Student: The target is a plasmid stabilization system protein from Cytophagales: MNLIWEPDAKEDVRLIYAQLYDHSPALADDWSDELEKKVTTLLNFPEMGRLVPELQIRFIREVFVRRFRLVYQYQDNVVRVLAIRPMGRPLGKI

The binder is a nanobody that starts as: EVQLVESGGGVVQPGRSLRLSCAASGFFIFVIDMSWVRQAPGKGLEWIGDIYSDGSTEYNPSLKSLVTISRDDSTNTLYLQMNSLRAEDTAIYYCAKRDLVNGSLFDLWGKGTLVTVSS

Structure prediction before any mutation:
């Protein structure tokens, strides 16, 4: 099982981490710990995320980390992290 | 839990090469700047180099030709490649997470891995 971080997904993580850190370093670290554990679980169970309805044909799935959506694709033994987005908003361009 | 674990140390002969690893958990190494630092017996801390969140590197000028820092974001692991090892490179080697706001501070250290360069 291979993990790939898209550059835009890394940038999403950096920005969210910095935003949380500005409020509280402990909050940022707790969030990043949960995200890291979720990614580890995802590599073991790559189909655990629900298919995003408007993107099903691209095999795009999501799981949740607190108030964020981890948006990924699973195909050909590769988990590709595409974006980290706030819950309660349209997904936007992926 | 947030932690750093160094590995790959041991006894090596002069002139050999060695690659140290730093496994990060509880955070992603691509969100923050990371450093390698060493402490030789009876001496203070010596900065080896940094890898910034964007992947660019900066080195202690006295060590620049002998070391290379890299990382693998998919395995969340930081590396230190050391070449042409000398007795003076005997030290405990640490990886460290820099503070996001004050980058001159470290907010997390590994427990270190001992490298002994001896014939």
């Amino acid at each position: 099982m291979n993990l790939i971080w898209e550059p835009d997904a890394k940038e999403d993580v950096r920005l969210i981490y910095a935003q949380l850190y500005d409020h509280s370093p402990a909050l940022a670290d707790d969030w990043s710990d949960e995200l890291e554990k979720k990614v580890t679980t995802l590599l073991n169970f790559p189909e655990m995320g629900r298919l995003v309805p408007e993107l099903q044909i691209r095999f795009i799935r999501e799981v949740f980390v607190r108030r964020f959506r981890l948006v990924y694709q699973y195909q050909d033994n590769v988990v590709r992290v595409l974006a980290i987005r706030p819950m309660g908003r349209p997904l936007g361009k992926i | 839990e947030v932690q750093l674990v160094e590995s790959g140390g041991g006894v090596v002969q002069p002139g050999r090469s060695l690659r140290l690893s730093c496994a990060a958990s509880g955070f992603f190494i691509f969100v923050i700047d990371m450093s390698w630092v060493r402490q030789a017996p009876g001496k203070g801390l010596e900065w080896i180099g940094d890898i910034y969140s964007d992947g660019s590197t900066e080195y202690n000028p006295s060590l620049k030709s002998l070391v290379t820092i890299s990382r693998d974001d998919s395995t969340n692991t930081l590396y230190l490649q050391m070449n042409s090892l000398r007795a003076e490179d005997t030290a405990i080697y640490y990886c460290a997470k820099r503070d996001l706001v004050n980058g001159s501070l470290f907010d997390l250290w590994g427990k270190g891995t001992l490298v002994t360069v001896s014939s």

Where do they meet?

Tutor: On a mostly helical surface. With each chain numbered sequentially, binder Phe28 in CDR1 rests against target Trp5, Leu35 and Glu36, while binder Phe30 covers target Trp5, Lys10 and Val13. CDR3 reaches target Tyr17, Ala18 and Tyr21. Every structure and effect here comes from a computed prediction of the interface, not a measurement.

Student: Would the binder bind better or worse after G26R and F30W?

Tutor: Neither, it is predicted to be similar, so the start remains the parent sequence. Position 26 in CDR1 trades a backbone hydrogen bond to target Ser32 for contacts with target Asp33 and Lys37, including a salt bridge to Asp33. Trp30 covers the same residues as Phe30, suggesting that another aromatic can fit.

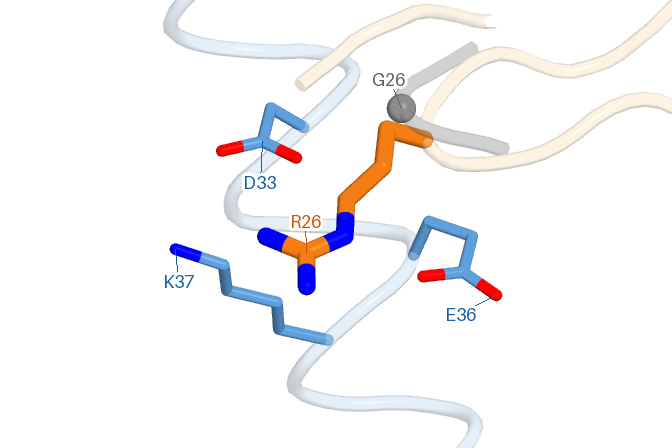
G26R beside target Asp33, Glu36 and Lys37, with the old side chain gray, the new one orange and target residues blue. Throughout, dashed lines are the polar contacts of just the one model drawn; only those that persist from model to model count as bonds in the text.

Student: Which way do F28H and L100N shift affinity?

Tutor: Downward; predicted affinity drops. No reliable pose emerges, but both changes put polar groups where hydrophobic ones packed, Leu100 having lain against target Tyr17, Ala18 and Tyr21. Either could be responsible.

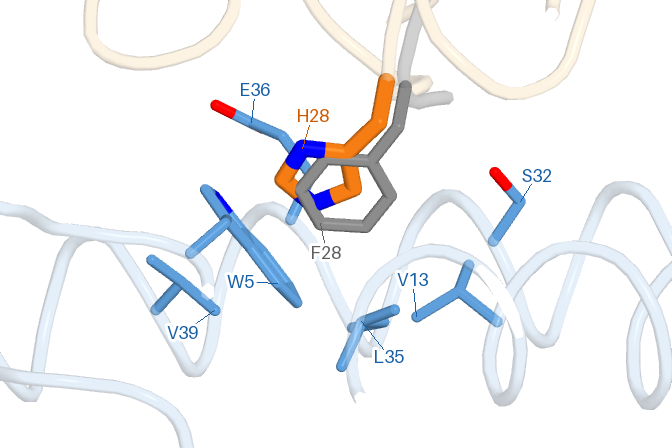
F28H near target Trp5, Leu35, Glu36 and Val39.

Student: What consequence do G26D and F30Q have for binding?

Tutor: It is expected to become much weaker, and the mutant cannot be placed with confidence. Gln30 lacks the ring that lay on target Trp5 and Val13, and Asp26 might be repelled by target Asp33 and Glu36.

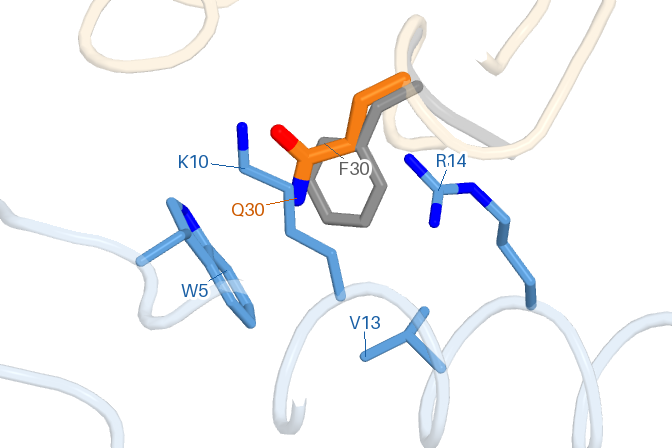
F30Q overlaid on the parent's pose, with target Trp5, Lys10, Val13 and Arg14.

Student: Evaluate F30Q with K97S: better binder, worse, or equivalent?

Tutor: A far worse binder in the prediction, with an uncertain pose. Lys97 in CDR3 only grazed target Tyr17, so the recurring F30Q is the likelier cause, though it is not isolated.

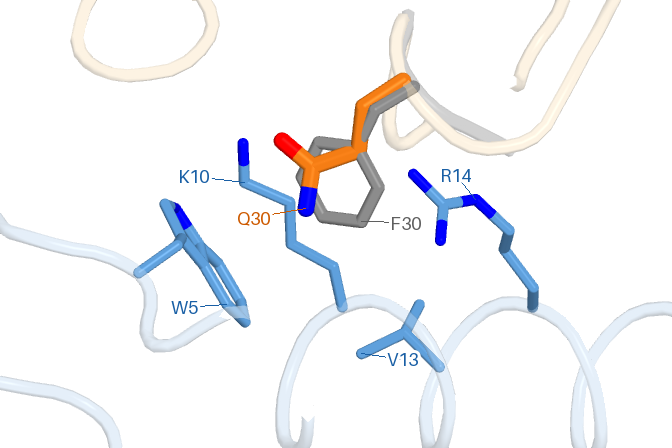
F30Q from this mutant in the parent's pose, beside target Trp5, Lys10, Val13 and Arg14.

Student: Is binding better or worse after F30I and D107T?

Tutor: Much worse, by prediction, and no dependable pose results. Asp107 in CDR3 hardly reached target Tyr21, so suspicion falls on position 30. Isoleucine is hydrophobic, but its branched shape may be a poor substitute for a flat ring.

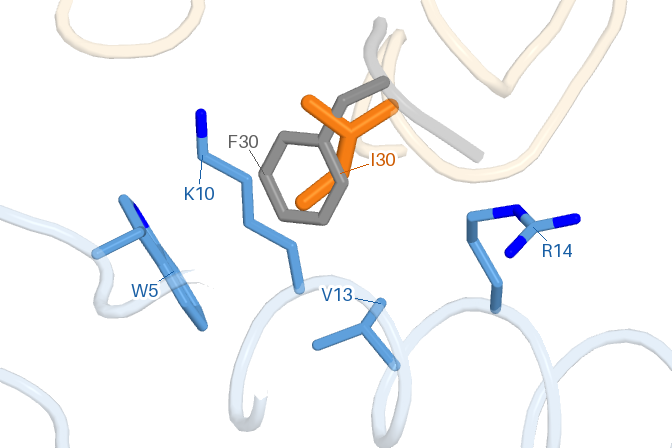
F30I among target Trp5, Lys10, Val13 and Arg14.

Student: In which direction do G26H and I32F move affinity?

Tutor: Upward; predicted affinity rises greatly, and this mutant becomes the parent sequence. In CDR1, Ile32 had no consistent contact, whereas Phe32 lies against target Tyr17, a plausible aromatic pairing. His26 touches and hydrogen bonds to target Asp33. Elsewhere, binder Phe28 gains target Val39, while binder Val31 leaves target Val13 and binder Asp99 loses its hydrogen bond to target Tyr21.

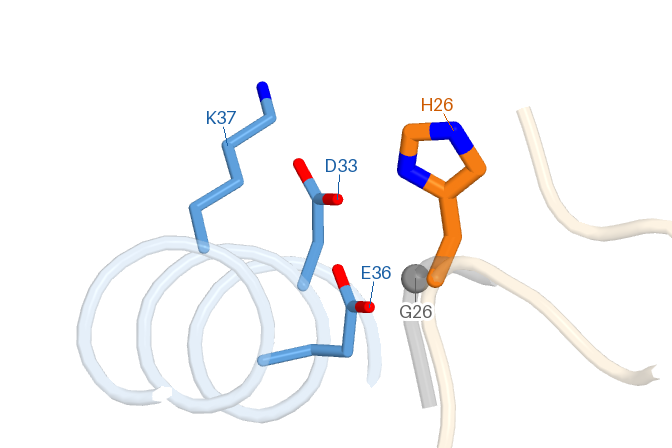
G26H beside target Asp33, Glu36 and Lys37.

Student: What does L100Y do to binding?

Tutor: Modelled binding becomes stronger, and the change joins the parent sequence. Tyr100 meets target Tyr17 and Tyr21 as leucine did, but its ring may suit those aromatics better. Binder Ser53 in CDR2 also gains a hydrogen bond to target Arg14, while His26 stops packing against target Asp33.

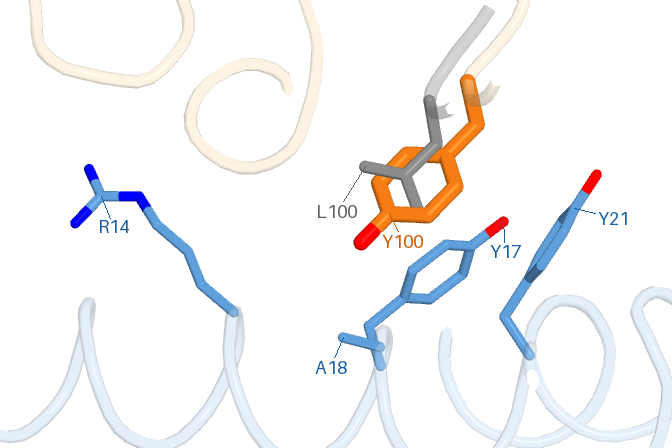
L100Y with target Arg14, Tyr17, Ala18 and Tyr21.

Student: Is the mutant with F30S and Y100W better, worse or equivalent?

Tutor: Far worse, as computed, with no trustworthy pose. Small, polar serine probably cannot cover the patch around target Trp5. That could account for the whole loss, so Trp100 cannot be judged.

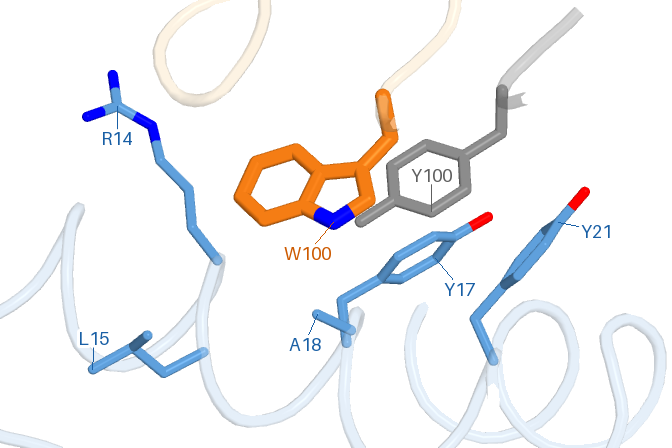
Y100W near target Tyr17, Ala18 and Tyr21.

Student: Would it bind better or worse with F30E alone?

Tutor: Much worse, the prediction says, and here position 30 is isolated. The pose is unresolved, but replacing a ring with a charge beside target Trp5 and Val13 is probably costly.

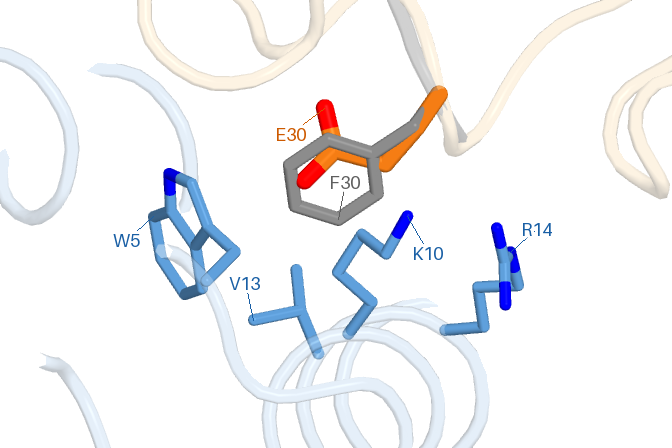
F30E laid onto the parent's pose, with target Trp5, Lys10, Val13 and Arg14.

Student: Which way does H26G shift affinity?

Tutor: Neither way; predicted affinity is about unchanged, and the parent sequence keeps His26. Glycine replaces histidine's hydrogen bond to target Asp33 with backbone bonds to target Asp33 and Glu36. This points to I32F as the source of the earlier gain.

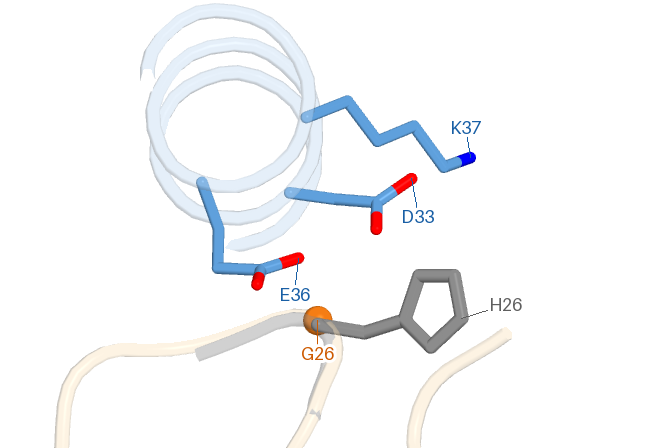
H26G beside target Asp33, Glu36 and Lys37.

Student: How does F30D affect binding?

Tutor: It is predicted to become far weaker, without a credible pose. Target Lys10 and Arg14 are positive, yet neither acid succeeds here. The site apparently rewards packing over charge pairing.

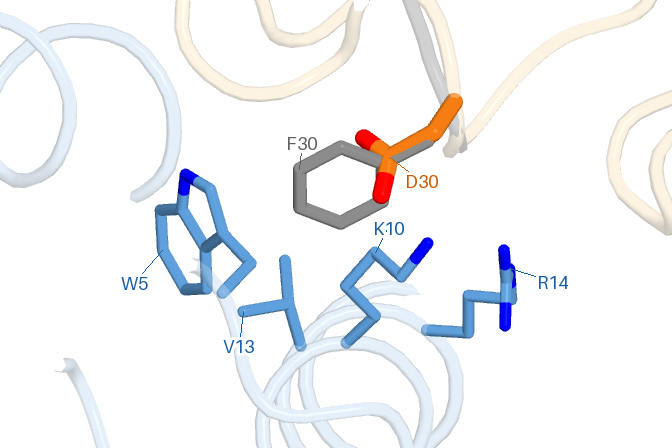
F30D in the parent's pose, near target Trp5, Lys10, Val13 and Arg14.

Student: Evaluate F32I: better, worse or equivalent?

Tutor: A far worse predicted binder, which confirms that Phe32 matters. Isoleucine does reach target Tyr17 here, but binder Phe28 loses target Val39, and binder Ser53 loses a hydrogen bond to target Arg14. The ring may help seat the wider interface.

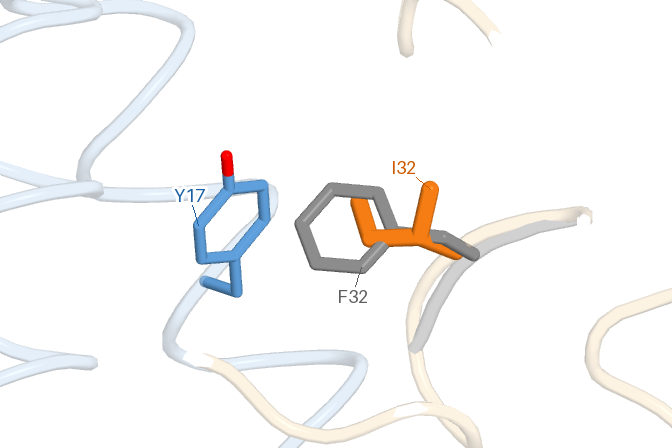
F32I next to target Tyr17.

Student: Better or worse after F28H and F30D?

Tutor: Far worse, according to the prediction, which cannot settle on a pose. Both phenyl rings against target Trp5 are gone. F30D alone was already very damaging, so this says little about His28.

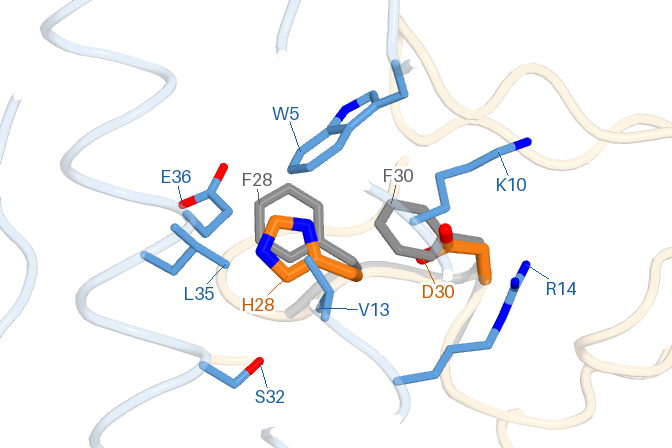
F28H and F30D overlaid on the parent's pose, with target Trp5, Val13, Leu35 and Glu36.

Student: Where does F32L take affinity?

Tutor: Downward; expected affinity drops sharply. Leucine only brushes target Tyr17, and binder Ser53 again loses a hydrogen bond to target Arg14. Neither aliphatic residue matches phenylalanine, so hydrophobicity alone seems insufficient.

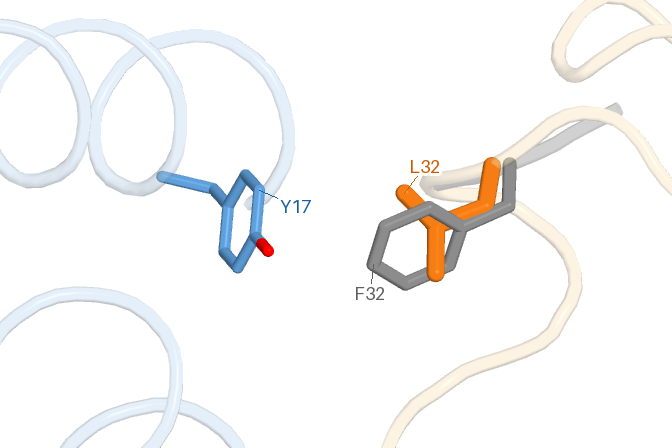
F32L next to target Tyr17.

Student: What consequence do F30Y and F32L have together?

Tutor: Computed binding becomes much weaker. Tyr30 retains phenylalanine's packing and its backbone hydrogen bond to target Arg14, while Leu32 again scarcely meets target Tyr17. F32L suffices to explain the loss, so Tyr30 may be tolerated, but it offers no rescue.

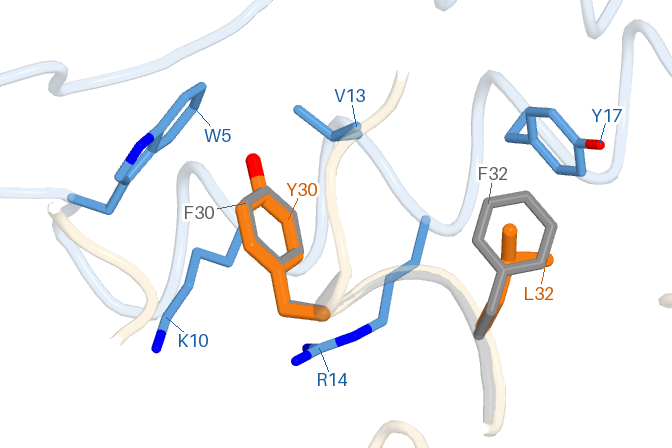
F30Y and F32L with target Trp5, Lys10, Val13, Arg14 and Tyr17.

Student: Evaluate I29L with G103P: better, worse or equivalent?

Tutor: A better binder, as predicted, and both changes enter the parent sequence. Neither position 29 in CDR1 nor 103 in CDR3 holds a steady target contact, before or after. Binder His26 regains packing against target Asp33, but the contacts do not really explain the gain. Proline might stiffen its loop, though neither change is tested alone.

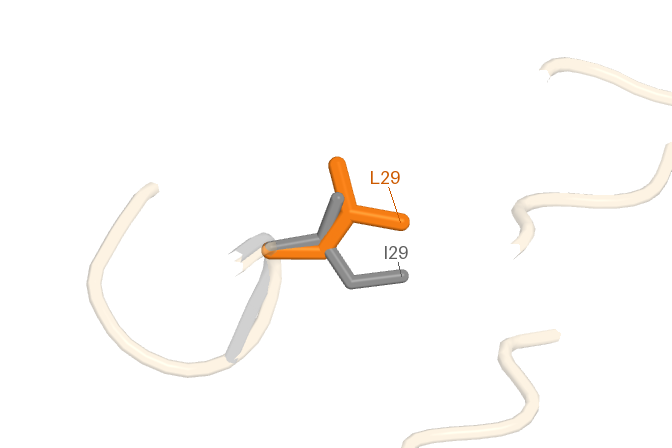
I29L, with no target residue close enough to be drawn.

Student: Which design ranks highest overall?

Tutor: The one carrying G26H, I29L, I32F, L100Y and G103P. Its modelled interface is confident, and it is predicted to bind far better than the start: EVQLVESGGGVVQPGRSLRLSCAASHFFLFVFDMSWVRQAPGKGLEWIGDIYSDGSTEYNPSLKSLVTISRDDSTNTLYLQMNSLRAEDTAIYYCAKRDYVNPSLFDLWGKGTLVTVSS

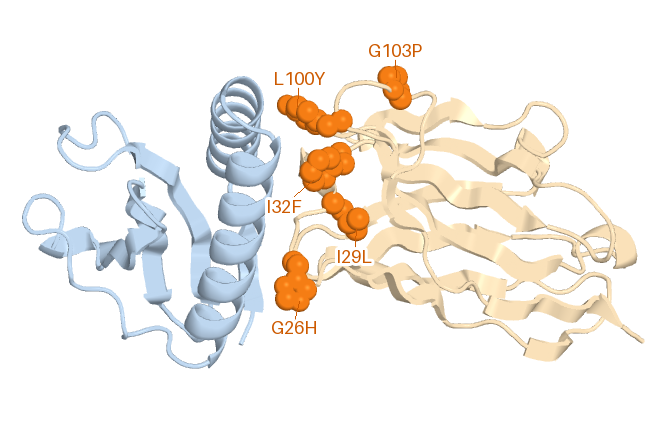
The final complex, with the target pale blue, the binder pale orange and side chains that differ from the start as orange spheres.

Student: What does this target want from a binder?

Tutor: The predictions favor aromatic rings along its hydrophobic surface. The clearest cases are binder Phe30 against target Trp5, Lys10 and Val13, Phe32 against target Tyr17, and Tyr100 against target Tyr17, Ala18 and Tyr21. Binder Phe28, over target Trp5, Leu35 and Val39, looks worth keeping, though it is only changed in pairs. Polar support comes from binder Ser53 bonding to target Arg14 and a salt bridge from binder Asp73 to target Lys10, while position 26 accepts glycine or histidine.

The predictions disfavor acids at binder position 30, probably other nonaromatic residues there too, and isoleucine or leucine in place of the ring at 32 or leucine at 100.